# Reshaping a minibinder against an Arsenicicoccus transglycosylase domain

The binder covered a largely helical patch on a transglycosylase SLT domain-containing protein from Arsenicicoccus. There, a tryptophan and several aliphatic side chains lay beside two positively charged arginines.

Target sequence: MKTRLRALIEQVAAEHGVDRRLALAVGLQESGWRQDVTSHVGARGAMQVMPANARWASALAGRRLDLGDARDNVTAGVVILKQLQATAGSEDAAIGAYYQGLPSVTQRGMYRETRRYVASVKAHRSRM

Starting minibinder, 63 residues: DEETEDAFIRLLARFIRIAQSGNPSPADYAALEADIERSLPPDEVANLRQLMEDFLAGRFPPE

Structure prediction before any mutation:
Amino acid sequence: MKTRLRALIEQVAAEHGVDRRLALAVGLQESGWRQDVTSHVGARGAMQVMPANARWASALAGRRLDLGDARDNVTAGVVILKQLQATAGSEDAAIGAYYQGLPSVTQRGMYRETRRYVASVKAHRSRM
Amino acid sequence: DEETEDAFIRLLARFIRIAQSGNPSPADYAALEADIERSLPPDEVANLRQLMEDFLAGRFPPE
């Protein structure tokens, strides 16, 4: 249920030192706080993590993560977000890179749809 | 293979710690490279090296 996923996101964000409101806002934007969603391009679960990023997320978390498991999916998204905050140069760039990918944002700047994504996440966060 | 996947993740995690340590040494990287070659099949060695190169070049996470 949404309430359980919300609480899980808050817990995992706190464990990793990530702002709980930001993590909640990204989760809301990505899935509406539902684990049983997969996008048309294969992004999985509550934080819409691409399978290609599972190995990175697992390495960042220090353990193997199963994107089909709600806690592991949330953990993957939170550690990816944490890494982006450390490397992207600004909060907006970190949020944008979650959507567009850091190499693309760095090389091409944010697309119009990425800027809309960033604005939406920030609006969600302001209400949390 | 779960053992290969666990080894891959462990080695990648070790790479990230070395790269982010603030004082990485050639000896740390050399030891890691030896363990990679010893622990993984050739295709996964190549995959791991590509990820490490991407990380050092600022292409992480890829999309």

The binder met this surface with its first helix, third helix and C-terminal loop. Every structure and binding effect described here was computed, not measured.

## 1. Positions 51 and 52

The first variant changed L to M at position 51 and M to I at position 52, in the third helix. L51 had rested on target W56, while M52 had no lasting contact.

The pair came out ahead in the prediction and was carried forward. M51 still met target W56, and binder P61 gained a backbone hydrogen bond with target L102. Flexible methionine may have fitted the ring better, though neither mutation was tested alone.

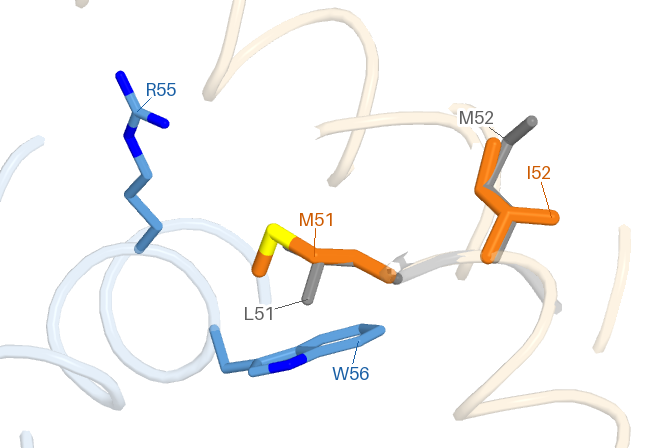
L to M at position 51 and M to I at position 52 near target R55 and W56, with old side chains gray, new ones orange and target residues blue. Here and below, any dashes link polar atoms that lie close in one sampled model; some don't hold up in repeat predictions, and the text doesn't count them.

## 2. Positions 5, 12 and 60

Next came E to K at position 5, L to F at position 12 and F to I at position 60. In the first helix, E5 had formed a salt bridge with target R55, and L12 had touched target W56 and A59. Loop residue F60 had covered target W56, L60 and Q83.

These mutations were predicted to be severely damaging. The binder could not be placed reliably, so repulsion between K5 and the target arginines remained only a possible cause.

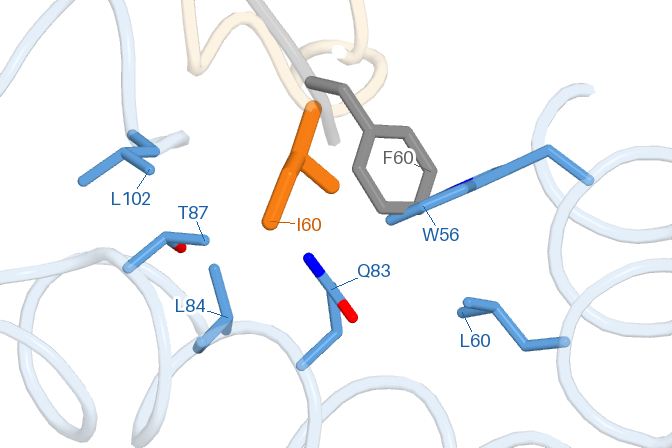
F to I at position 60, with target W56, L60 and Q83.

## 3. Position 62

P to Q at position 62 replaced a loop residue that only grazed target N53, W56 and P103.

The mutation was predicted to be tolerated but was not kept. Q62 made a backbone hydrogen bond to target N53, which apparently added little.

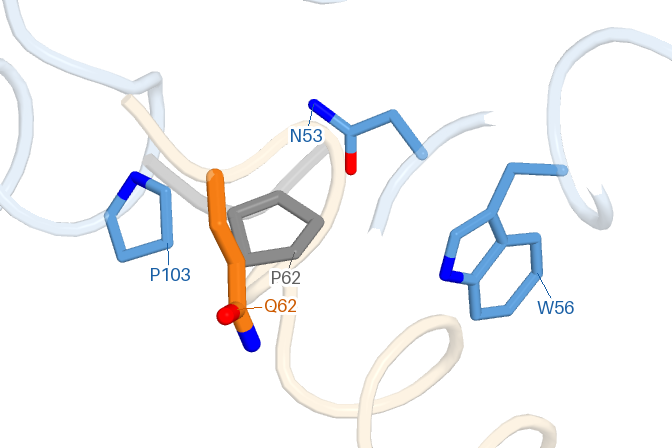
P to Q at position 62, with target N53, W56 and P103.

## 4. Positions 12 and 44

L to I at position 12 accompanied E to L at position 44. L12 had lain against target W56 and A59, and third-helix E44 had paired with target R55.

The variant came out far behind in the prediction. I12 kept both neighbors, but L44 scarcely reached target R55. Losing the salt bridge probably contributed.

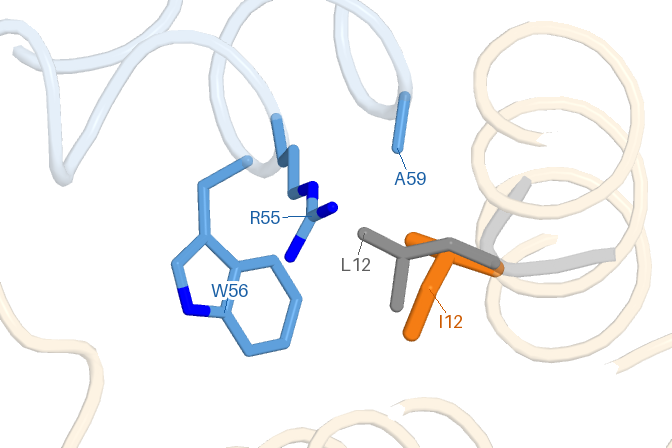
L to I at position 12, with target R55, W56 and A59.

## 5. Positions 2 and 51

This variant combined E to D at position 2 with M to I at position 51. E2 had held target R64 through packing, a salt bridge and a backbone hydrogen bond. M51 had touched target W56.

Together they were predicted to diminish binding. D2 retained only the salt bridge, while I51 still met target W56, perhaps less comfortably given its branched shape.

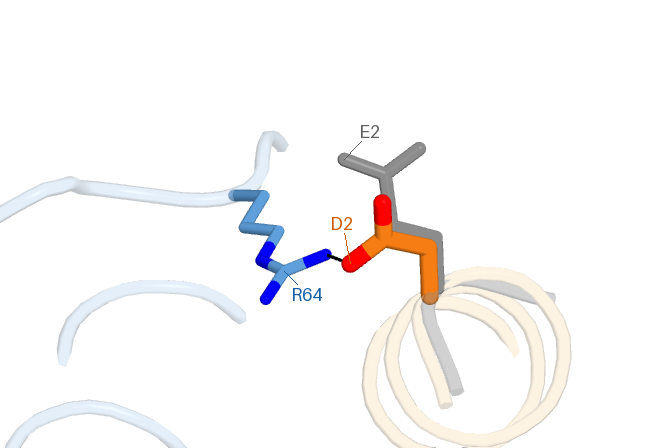
E to D at position 2, with target R64.

## 6. Positions 51 and 61

M to K at position 51 came with P to A at position 61. M51 had leaned on target W56, and P61 on target L84 and L102.

The pair fell behind in the prediction. K51 lay along target R55 and W56, but A61 lost proline's packing and backbone hydrogen bond, and binder I16 left target A59. Proline's rigidity may have held the loop in place.

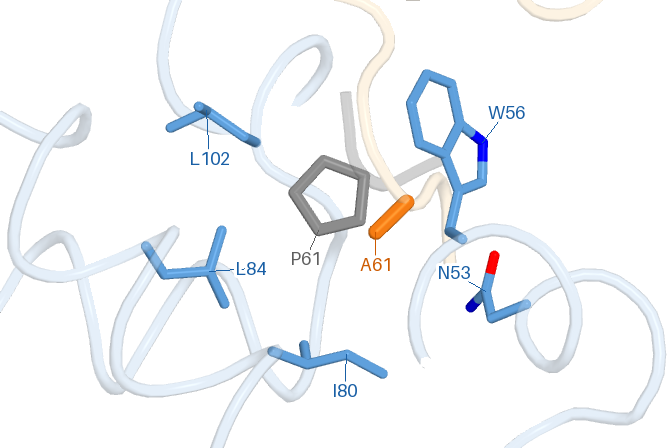
P to A at position 61, with target W56, L84 and L102.

## 7. Positions 6 and 16

The first helix received D to Y at position 6 and I to W at position 16. D6 had paired with target R64, and I16 had touched target W56, A59 and L60.

The combination was predicted to be damaging. Y6 found no stable partner, W16 shifted to target L60 and Q83, and binder P61 lost its hydrogen bond, although binder F15 reached target W56. Lost charge or added bulk could have been responsible.

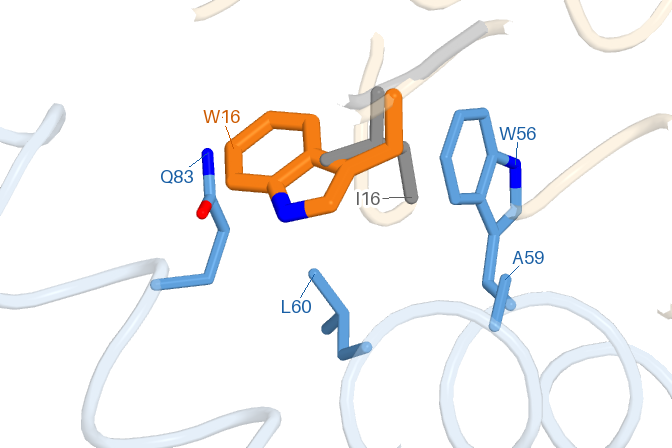
I to W at position 16, with target W56, A59, L60 and Q83.

## 8. Positions 2 and 12

E to L at position 2 joined L to I at position 12. The old residues had engaged target R64 and target W56 and A59, respectively.

In the prediction, this variant trailed the best design so far. L2 merely brushed target R64, while I12 kept its neighbors. Binder P62 settled on target W56, but binder P61 lost its hydrogen bond. The missing salt bridge or isoleucine's branching near the backbone may have mattered.

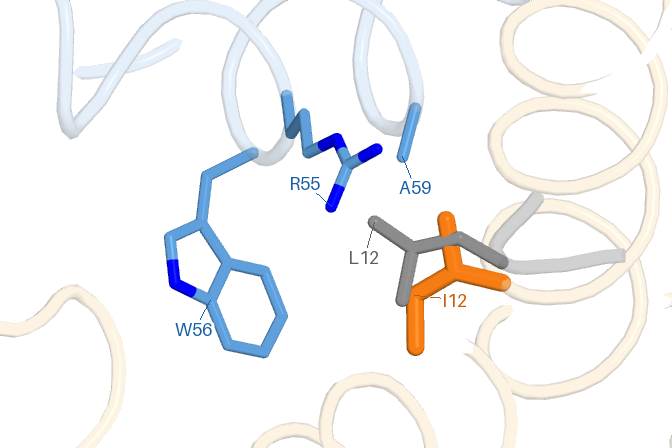
L to I at position 12, with target R55, W56 and A59.

## 9. Positions 5, 9 and 13

Three first-helix mutations followed: E to H at position 5, I to L at position 9 and A to S at position 13. E5 had contacted target R55 and R64, I9 target S58 and R64, and A13 target A59.

They were predicted to diminish binding sharply. H5 hydrogen-bonded to target R64, S13 to the target A59 backbone and binder E63 to target S104, while L9 added target R55. These gains apparently could not replace E5's salt bridge.

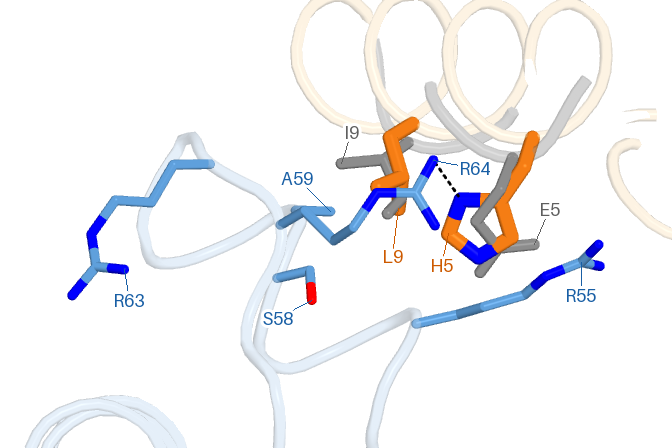
I to L at position 9 and E to H at position 5, with target R55, S58 and R64.

## 10. Positions 5 and 16

E to D at position 5 shortened a partner of target R55. I to T at position 16 shrank the residue against target W56, A59 and L60.

The prediction put this variant far behind. D5 bridged both target R55 and R64, but T16 touched only target W56, and binder P61 lost its hydrogen bond. Reduced hydrophobic packing plausibly outweighed the extra charge pairing.

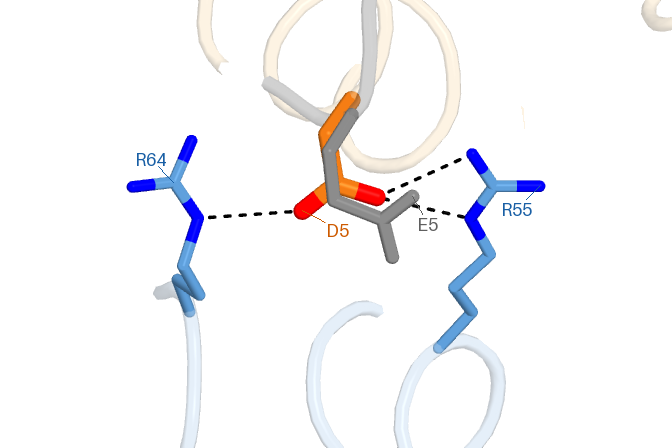
E to D at position 5, with target R55 and R64.

## 11. Position 2

E to D at position 2, beside target R64, was now tried alone.

It was predicted to be tolerated and was not retained. D2 kept just the salt bridge, which seemed sufficient. This pointed to I51 as the likely liability in variant 5.

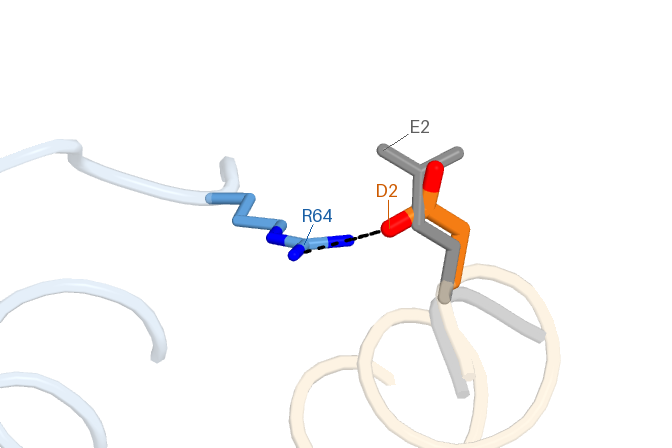
E to D at position 2, with target R64.

## 12. Positions 6, 8 and 60

This variant carried D to A at position 6, F to W at position 8 and F to Y at position 60. D6 had paired with target R64, F8 had rested on target R55, and F60 on target W56, L60 and Q83.

The set was predicted to be highly damaging. A6 lost the salt bridge, W8 stayed on target R55, and Y60 lost target L60. The missing charge and a hydroxyl in nonpolar surroundings were both plausible causes.

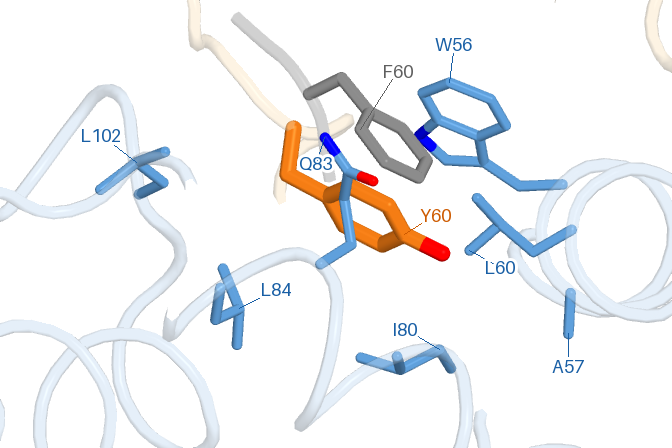
F to Y at position 60, with target W56, L60 and Q83.

## 13. Positions 2, 48 and 62

E to D at position 2 and P to Q at position 62 returned alongside L to A at position 48. E2 had held target R64, P62 had skimmed the target, and third-helix L48 had no persistent contact.

The trio was predicted to boost binding and became the best design so far. D2 paired with target R64, and Q62 bonded to target N53. Binder F15, M51 and F55 gained packing on target W56, R55 and Q83, respectively. Since D2 and Q62 had each been neutral alone, the smaller A48, perhaps together with them, may have let the helices settle differently.

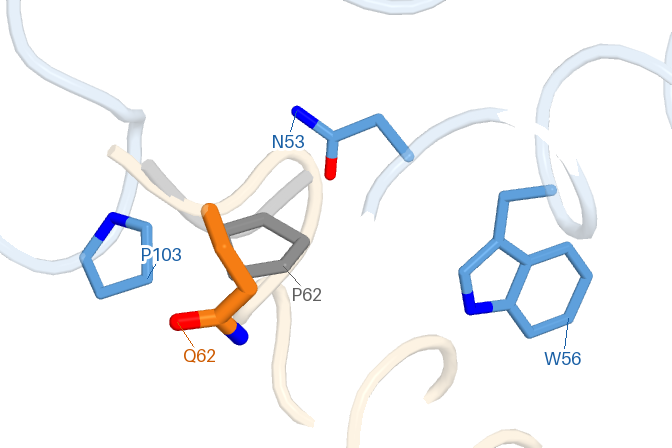
P to Q at position 62, with target N53, W56 and P103.

## 14. Positions 20, 51 and 58

Next were Q to R at position 20, M to D at position 51 and G to A at position 58. M51 had covered target R55 and W56, while Q20 and G58 had grazed target Q83 and L102, respectively.

This design landed far behind in the prediction. R20 hydrogen-bonded to target Q83 and A58 touched target L102, but D51 kept only target W56. The binder loop lost packing on target N53 and L84, plus its bond to target L102. A charge against tryptophan or a loop deprived of flexible glycine could have been costly.

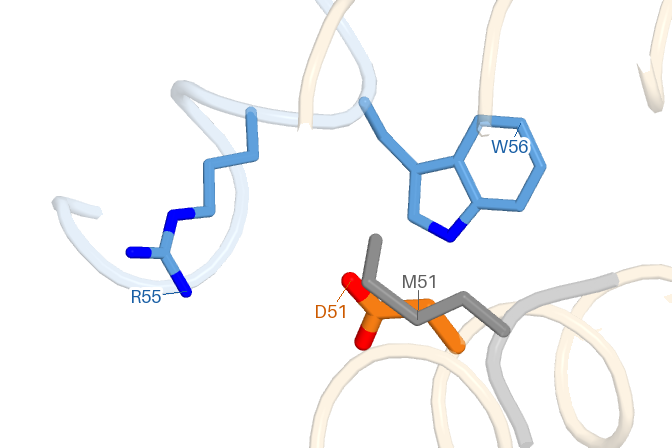
M to D at position 51, with target R55 and W56.

## 15. Positions 44 and 55

The third helix received E to K at position 44 and F to L at position 55. E44 had paired with target R55, and F55 had spanned target W56 and Q83.

Predicted binding was greatly diminished. K44 put a positive charge near target R55, and L55 no longer reached target Q83. Repulsion and reduced packing may both have contributed.

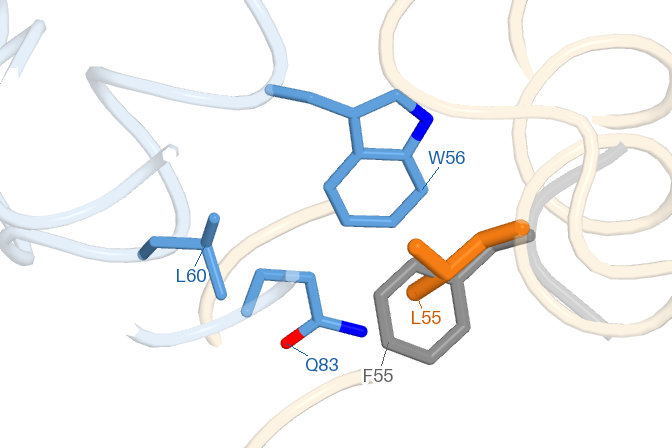
F to L at position 55, with target W56, L60 and Q83.

## 16. Position 28

D to A at position 28 altered a second-helix residue with no sustained target contact.

The mutation was predicted to be advantageous and was kept. A28 had no such contact either, so the interface did not explain the gain. Alanine's preference for helices might have helped.

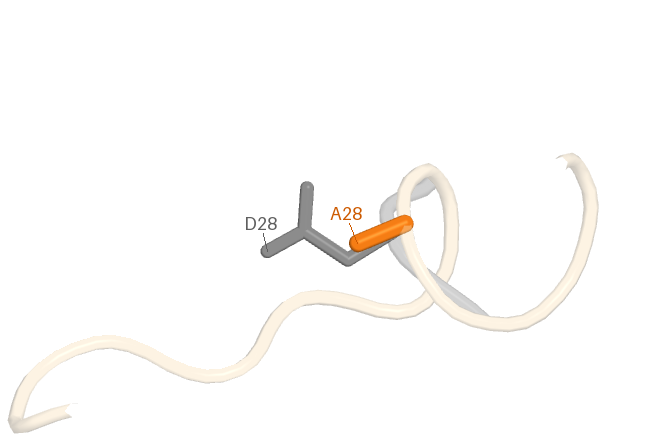
D to A at position 28, with no target residue close enough to show.

## What the predictions favored

Variant 16 was the overall best, far ahead of the start in the prediction. It carried D2, A28, A48, M51, I52 and Q62.

Final sequence: DDETEDAFIRLLARFIRIAQSGNPSPAAYAALEADIERSLPPDEVANARQMIEDFLAGRFPQE

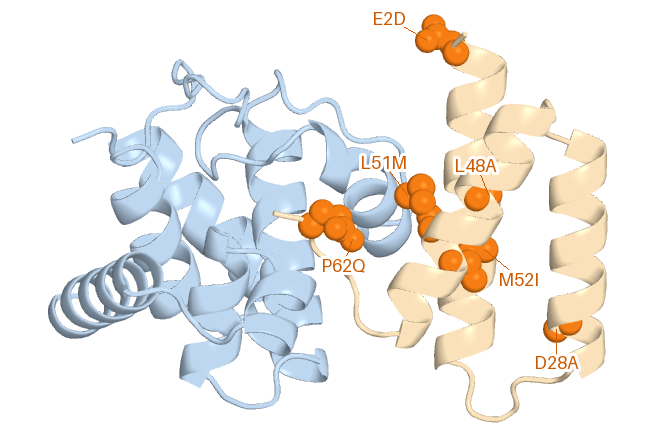
The final complex, with the target pale blue, the binder pale orange and mutated side chains as orange spheres.

The predictions favored a binder that surrounded target W56 with hydrophobic side chains: L12, F15, I16, M51, I52, F55 and F60. They also favored acids at binder positions 5 and 44 facing target R55, and at 2 and 6 facing target R64. Binder P61 supported the loop's backbone bond to target L102, and alanine suited positions 28 and 48 outside the interface.

Most mutations came in groups, so individual warnings remained inferences. Still, the predictions argued against removing or reversing those acidic charges, replacing P61, or making the residues around target W56 polar, much bulkier or differently branched, even when that brought a new hydrogen bond.